Side-chain replacements in a nanobody designed against diaminopimelate epimerase

The target is a diaminopimelate epimerase from Aerococcaceae, possibly a single domain of it. Its site is largely helical, with adjoining strand and loop residues. The binder is a 121-residue nanobody, numbered sequentially. All structures and binding effects here come from computation rather than measurement.

Target sequence: MPTQYTYTVEPHHSAAVIGSGGLDVLSTPMLIAYMENAAYLTCQEQLDDTQSTVGAQFSIQHLAPSAIQDTITVIIDYIRHEARQYYFELSAHDSNGKIATANHTRVVINKDKFMARIKT

Starting binder: QVQLQESGGGLVQAGGSLRLSCAASGRTFSIYAMGWFRQAPGKEREFVAAIIWANGQTNYADSVKGRFTISRDNAKNTVYLQMNSLKPEDTAVYYCAAITPGPNGLLDAYWGQGTQVTVSS

This is the structural model for those sequences.
């Protein structure tokens, strides 16, 4: 089970392009997306095809900016599975060091049952 | 699949104007944003302007703010870049981008082939 995941800061992931700010640096929303993707993939390694997880909580401290084309490493610093929930502590690093810390909760669901309730 | 057709580039004197167009075709209902980037010889591609499709919010690079205006025509799935008060340093290949949702909550981009803008002194 991998404890880290890597992402490249694509030009279109900047705050200026996605509209969350005016600067041509990695946007906080896209950093959150990288970190949530890492947590999701980690959960899916533990679950069968009938199950998935959905995000229920995310908090982030975005500590430093990252340049376009830099590499972001997301690290699963802590994971705990209790009942139907996964609790994460995550960090992210660019080429210059740590850029973020986060807490995140995911809820295990049965895919068919979850989707059925949304469609009704 | 989004396909982009850029037009409107050319040669212009410093202080002049050009208007670039980029028409999106294919599956356009998923567009999150469209934008323009540029690349001069020997330089990295740089952000120029973007517009969020849902609400029309615009952003500009500082080097073009006040001179360039991005706009859209929803009926034609087209984005425009009005470039005024052009300077020799605006010389570059200009690329259109369409930003769309991708897998796992990440955004993907489709790129046009580019259109040359040359500003002579």
């Amino acid at each position: 089970m991998p404890t880290q995941y890597t992402y490249t800061v694509e030009p279109h992931h900047s705050a200026a392009v996605i509209g969350s700010g005016g600067l041509d640096v990695l946007s906080t929303p896209m950093l959150i997306a990288y970190m949530e993707n890492a947590a999701y993939l980690t959960c899916q390694e533990q679950l069968d095809d009938t199950q998935s997880t959905v995000g229920a909580q995310f908090s982030i401290q975005h500590l430093a900016p990252s340049a376009i084309q830099d590499t972001i490493t997301v690290i699963i610093d802590y994971i705990r599975h209790e009942a139907r929930q996964y609790y994460f502590e995550l960090s992210a690093h660019d080429s210059n060091g740590k850029i973020a810390t986060a807490n995140h909760t995911r809820v295990v669901i049965n895919k068919d049952k979850f989707m059925a309730r949304i469609k009704t | 699949q989004v396909q982009l057709q850029e037009s409107g580039g050319g040669l212009v004197q410093a202080g002049g104007s050009l208007r670039l167009s980029c028409a999106a075709s294919g599956r356009t209902f998923s567009i999150y944003a469209m934008g323009w980037f540029r690349q001069a010889p020997g330089k990295e591609r740089e952000f120029v302007a973007a517009i969020i499709w849902a609400n029309g919010q615009t952003n500009y690079a500082d080097s073009v703010k006040g001179r360039f205006t991005i706009s859209r025509d929803n009926a034609k799935n087209t984005v425009y870049l009005q470039m005024n008060s052009l300077k020799p340093e605006d010389t570059a290949v200009y690329y259109c981008a369409a930003i769309t949702p991708g897998p796992n909550g990440l955004l993907d981009a489709y790129w046009g082939q580019g259109t040359q803008v040359t500003v002579s002194s």

The starting design serves as the initial running best. Its Y32 (CDR1) and I52, Q57 and N59 (CDR2) line target residues A16 to G19. Framework F37 and F47 cover target P11, A16 and V17, while CDR3 reaches Y7, H12, H13 and the M30 to N37 stretch. Replacements always refer to the binder.

L107F alters a CDR3 leucine that packs against target M30 and hydrogen-bonds through its backbone to H12 and H13. The variant is predicted to bind on par with the running best. The ring keeps these contacts and adds target I18, so it apparently fits without bringing an advantage.

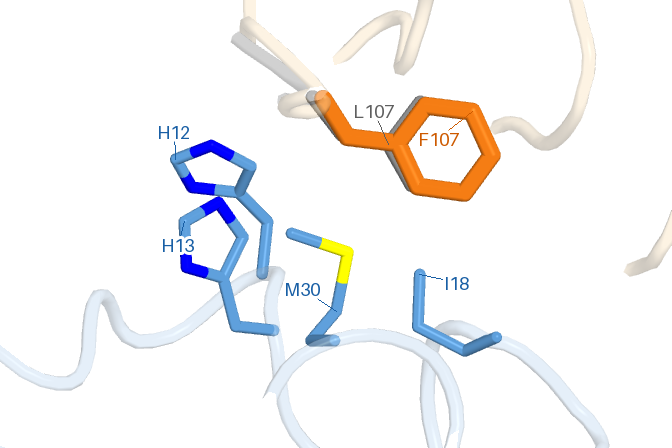
L107F near target H12, H13, I18 and M30, with the old side chain gray, the new one orange and target residues blue. Each close-up shows one of several predicted models, with close polar atoms joined by dashes; the text counts only contacts that most of the models share.

Q57R/D108E changes a glutamine hydrogen-bonded to the target G19 backbone and a CDR3 aspartate that grazes H12. Its computed binding matches that of the running best. R57 makes no lasting contact, E108 remains peripheral, and binder N104 leaves target N37. The G19 bond may be dispensable.

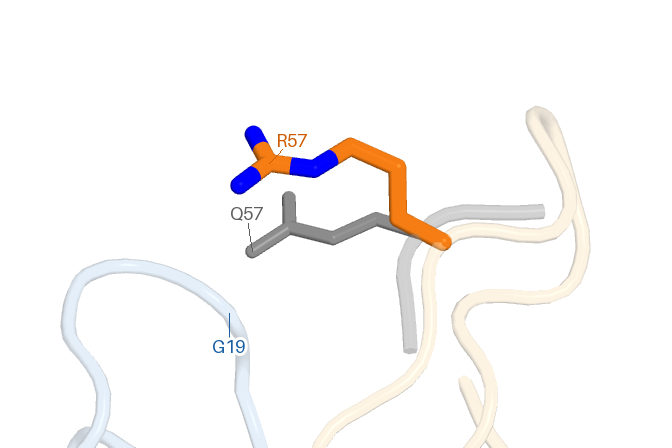
Q57R beside target G19.

L106I replaces a CDR3 leucine lying against target Y7, M30, A33 and Y34. The change is predicted to stabilize binding and becomes the running best. Isoleucine trades M30 for N37, and its branch nearer the backbone may suit this helix face better.

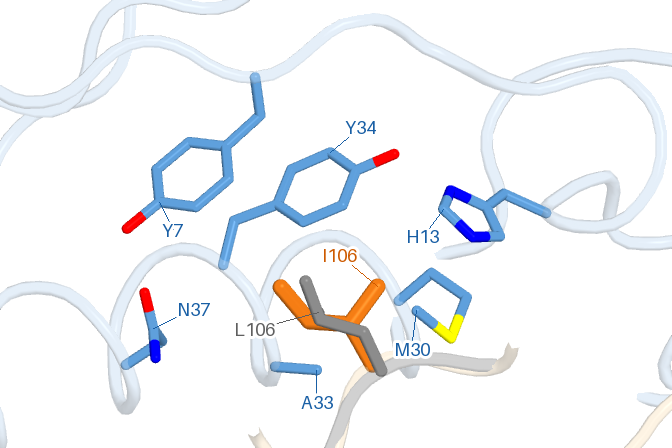
L106I among target Y7, H13, M30, A33, Y34 and N37.

L107Q replaces the leucine that now touches both target I18 and M30. In predicted binding, the variant is inferior to the running best. The backbone bonds survive, but both Q107 and binder I52 are out of contact with I18. A polar amide probably suits these nonpolar neighbors poorly.

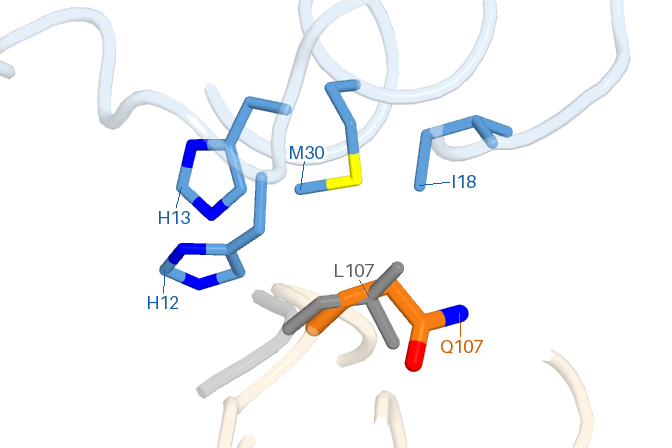
L107Q with target H12, H13, I18 and M30.

I52V/I106L shortens the isoleucine resting on target I18 and G19 and reverts the one on Y7, A33, Y34 and N37. Modelled binding is level with that of the running best. V52 only skims the target, L106 exchanges N37 for M30, and binder Q57 settles against G19, perhaps compensating.

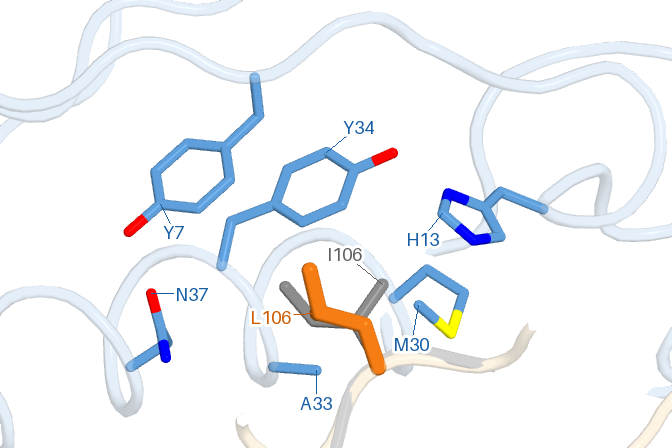
I106L among target Y7, H13, M30, A33, Y34 and N37.

D108S removes the charge from the aspartate at the fringe of target H12. The predicted effect on binding is neutral. Serine is just as marginal a contact, suggesting that the charge is not essential.

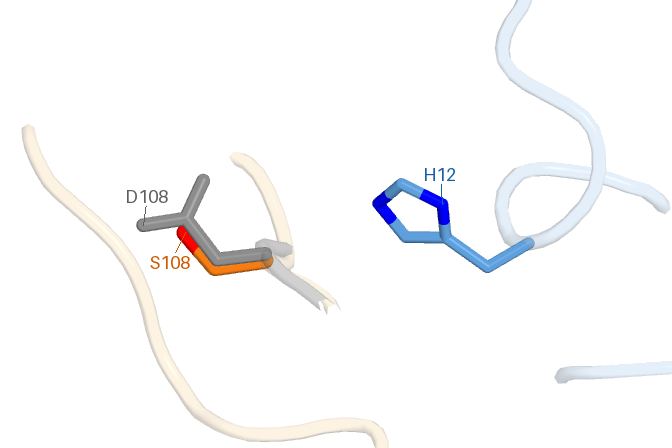
D108S beside target H12.

A50P replaces a CDR2 alanine that sits on target V17. This is expected to make the binder superior, and it becomes the running best. Proline keeps V17, although the binder loses the Q57 bond to G19, N59 packing on A16 and I99 packing on V17. The contacts do not explain the gain, which might reflect a stiffer backbone.

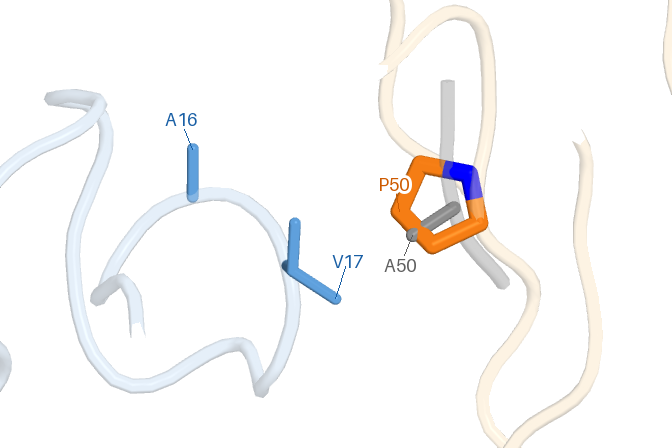
A50P beside target A16 and V17.

I106L/A109S changes the isoleucine on target Y7, A33, Y34 and N37 and a CDR3 alanine against H12. Computed binding is far weaker than that of the running best. S109 gains a hydrogen bond to H12, L106 again swaps N37 for M30, binder N104 trades packing on N37 for a backbone bond, and L107 loses I18. The new bonds seemingly cannot offset the altered packing, but neither replacement can be blamed alone.

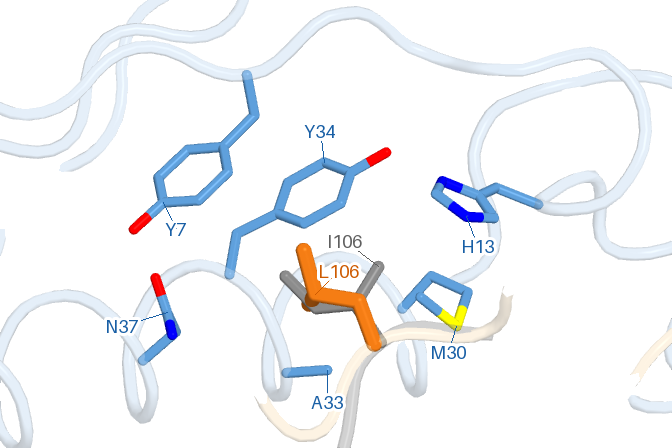
I106L with target Y7, H13, M30, A33, Y34 and N37.

Y32L replaces the tyrosine that packs against target I18 and hydrogen-bonds to its backbone. It is predicted to be strongly destabilizing, and no reliable binding arrangement emerges. Leucine has neither the ring nor the hydroxyl, and either could matter.

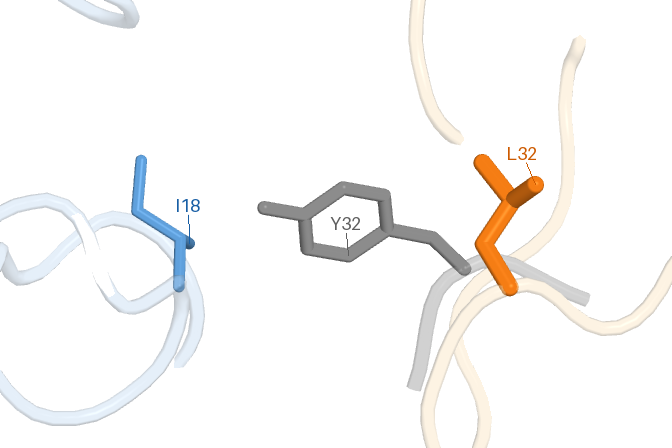
Y32L near target I18, with the variant overlaid on the earlier design's pose.

L107Q is tried again, now alongside P50, in place of the leucine touching target I18 and M30. Predicted binding falls far below that of the running best. As before, positions 107 and 52 both lose I18 while the backbone bonds persist, pointing to a need for nonpolar packing.

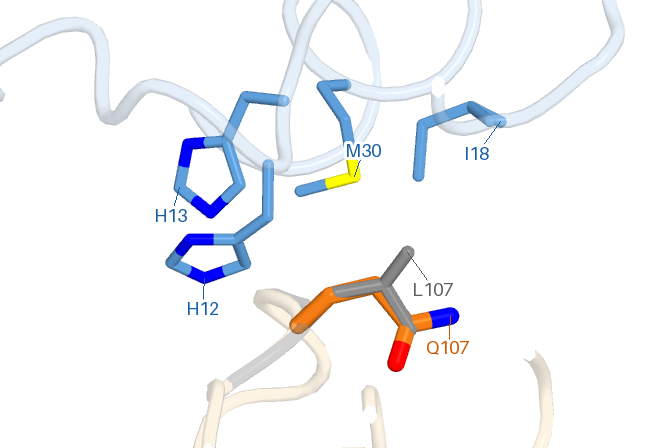
L107Q amid target H12, H13, I18 and M30.

I52A trims the CDR2 isoleucine that contacts target I18. Its modelled binding is weaker than that of the running best. Alanine has no consistent contact and is presumably too short to cover I18.

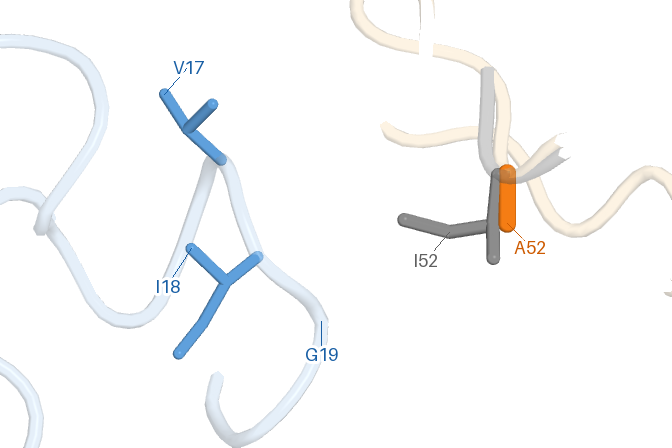
I52A near target V17, I18 and G19.

I99S replaces the CDR3 isoleucine packed against target H12. The computed effect is strongly destabilizing. Serine holds no contact, the binder shifts on the target, and L107 loses I18. The isoleucine's nonpolar bulk probably helps seat the binder.

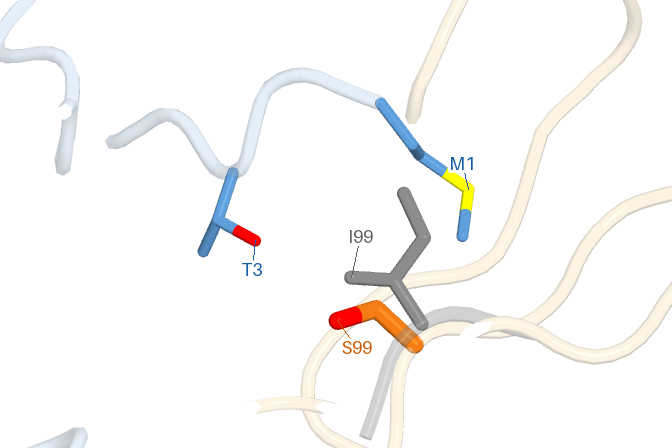
I99S with target M1 and T3, the old binder overlaid on the new pose.

I99P puts proline in place of the same H12-contacting isoleucine. The variant is expected to be far inferior to the running best, and the complex cannot be modelled with confidence. Proline may lack the reach or distort the base of CDR3.

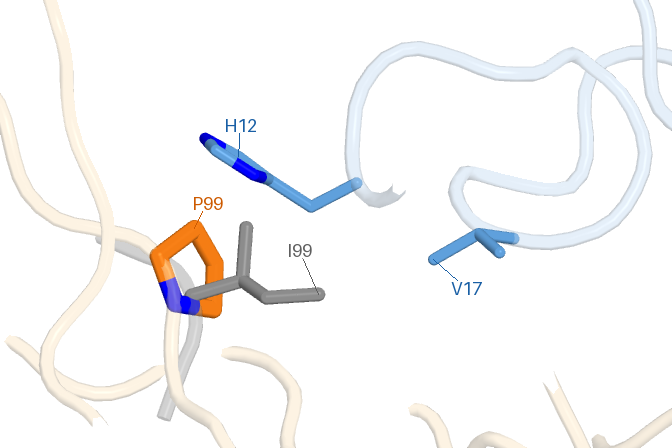
I99P near target H12 and V17, with the variant overlaid on the earlier design's pose.

P50V/N104H changes the proline on target V17 and the CDR3 asparagine on N37. Binding is predicted to be weaker than that of the running best. Both new residues keep those partners, but binder F47 loses target D24 and L107 loses I18. The larger side chains may unsettle nearby packing, though their separate effects are unknown.

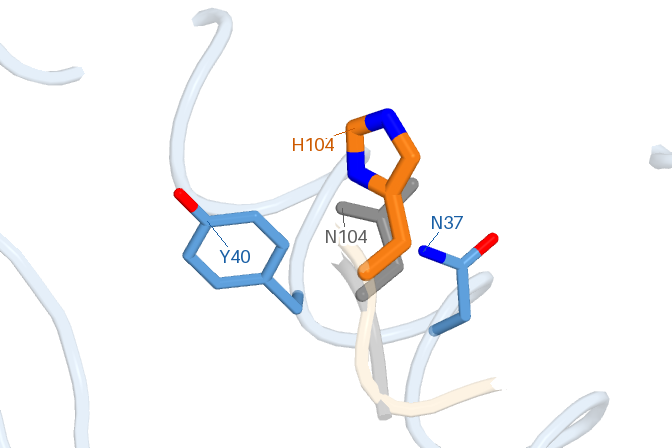
N104H beside target N37 and Y40.

I99R exchanges the isoleucine against target H12 for a long, charged residue. It is predicted to destabilize binding greatly and yields no dependable pose. With serine and proline, this suggests that the position needs a nonpolar side chain of roughly isoleucine's shape.

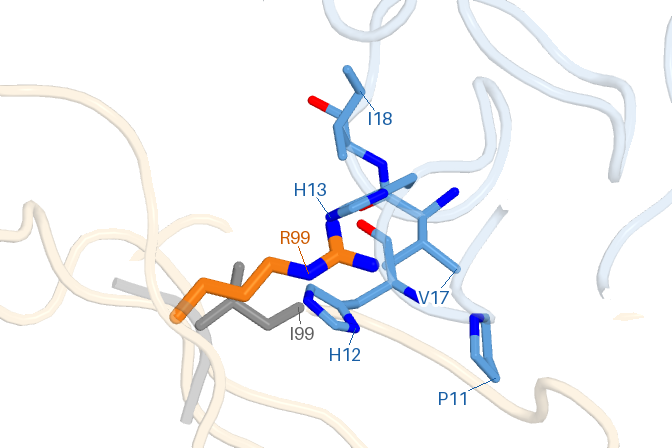
I99R near target P11, H12, H13, V17 and I18, with the variant overlaid on the earlier design's pose.

D108E, this time alone, lengthens the aspartate that brushes target H12. In computed binding the variant is superior, and it becomes the running best. Glutamate still makes only glancing contact, so the contacts offer no explanation.

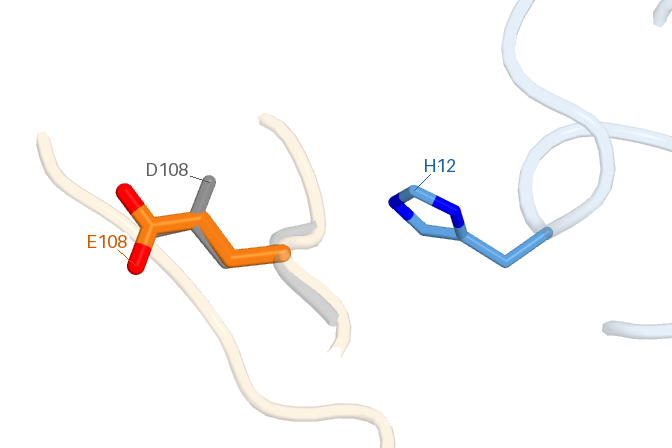
D108E beside target H12.

L107I substitutes an isomer for the leucine on target I18 and M30. Modelled binding is much weaker than that of the running best. I107 keeps M30 and the backbone bonds but packs against H12 instead of I18. Nonpolar character alone appears insufficient, and shape probably matters too.

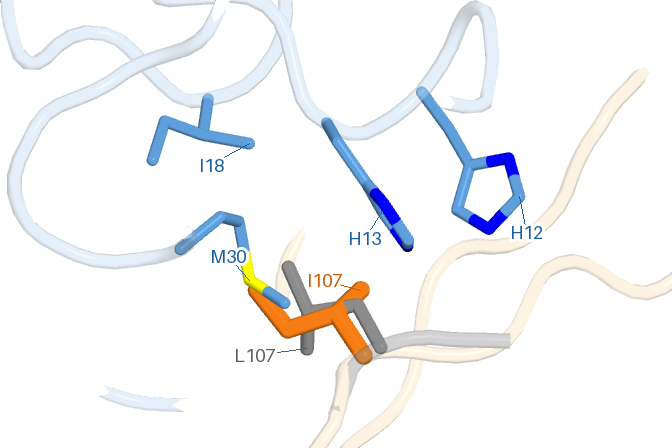
L107I with target H12, H13, I18 and M30.

A54S/L107F changes a CDR2 alanine with no regular target contact and the leucine on I18 and M30. The pair is predicted to stabilize binding and becomes the running best. S54 stays clear of the target, F107 preserves leucine's contacts, and binder N104 loses a contact with target Y40. These contacts do not account for the gain, and since L107F alone was neutral in the starting design, neither replacement can take the credit.

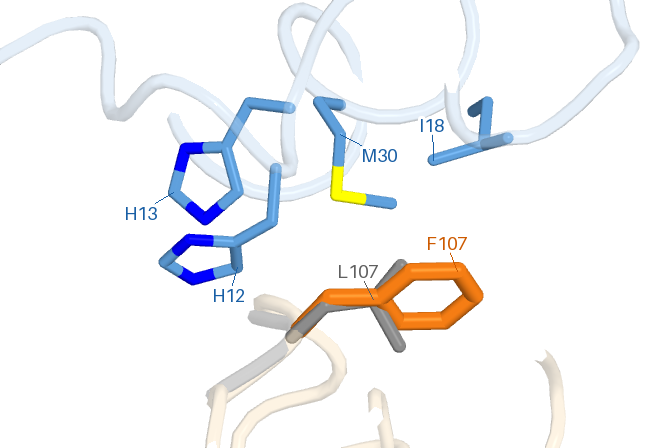
L107F among target H12, H13, I18 and M30.

The overall best design carries A50P/A54S/L106I/L107F/D108E. It is predicted to bind far better than the starting design, with a confidently modelled interface.

Final binder: QVQLQESGGGLVQAGGSLRLSCAASGRTFSIYAMGWFRQAPGKEREFVAPIIWSNGQTNYADSVKGRFTISRDNAKNTVYLQMNSLKPEDTAVYYCAAITPGPNGIFEAYWGQGTQVTVSS

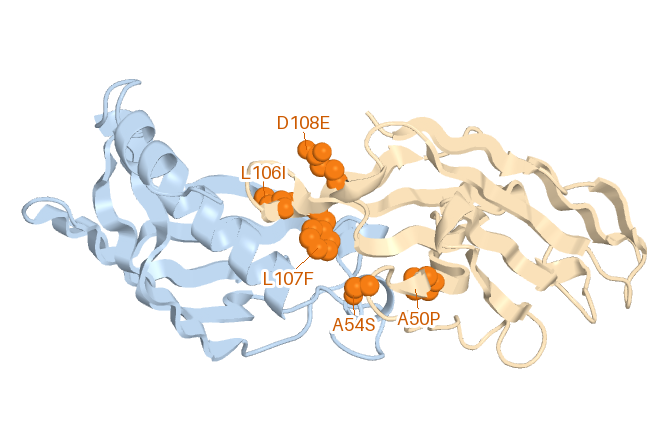
The final complex, with the target pale blue, the binder pale orange and side chains that differ from the start as orange spheres.

The predictions favor a binder that covers target V17, I18 and H12 with well-fitted, mostly nonpolar side chains. Around I18, they favor tyrosine at binder position 32, which also bonds to the target backbone, isoleucine at 52, and leucine or phenylalanine at 107, whose own backbone bonds to H12 and H13. Target H12 is met by binder I99 and A109, and V17 by P50 and the framework phenylalanines F37 and F47. Isoleucine is preferred at 106, against target Y7, A33, Y34 and N37. The peripheral position 108 accepts serine and does best with glutamate, for unclear reasons.

The models argue against leucine at 32, alanine at 52, serine, proline or arginine at 99, and glutamine or isoleucine at 107, as well as the pairs I106L/A109S and P50V/N104H. Lost packing on target I18 recurs among the variants predicted to bind more weakly, even where hydrogen bonds are kept or added.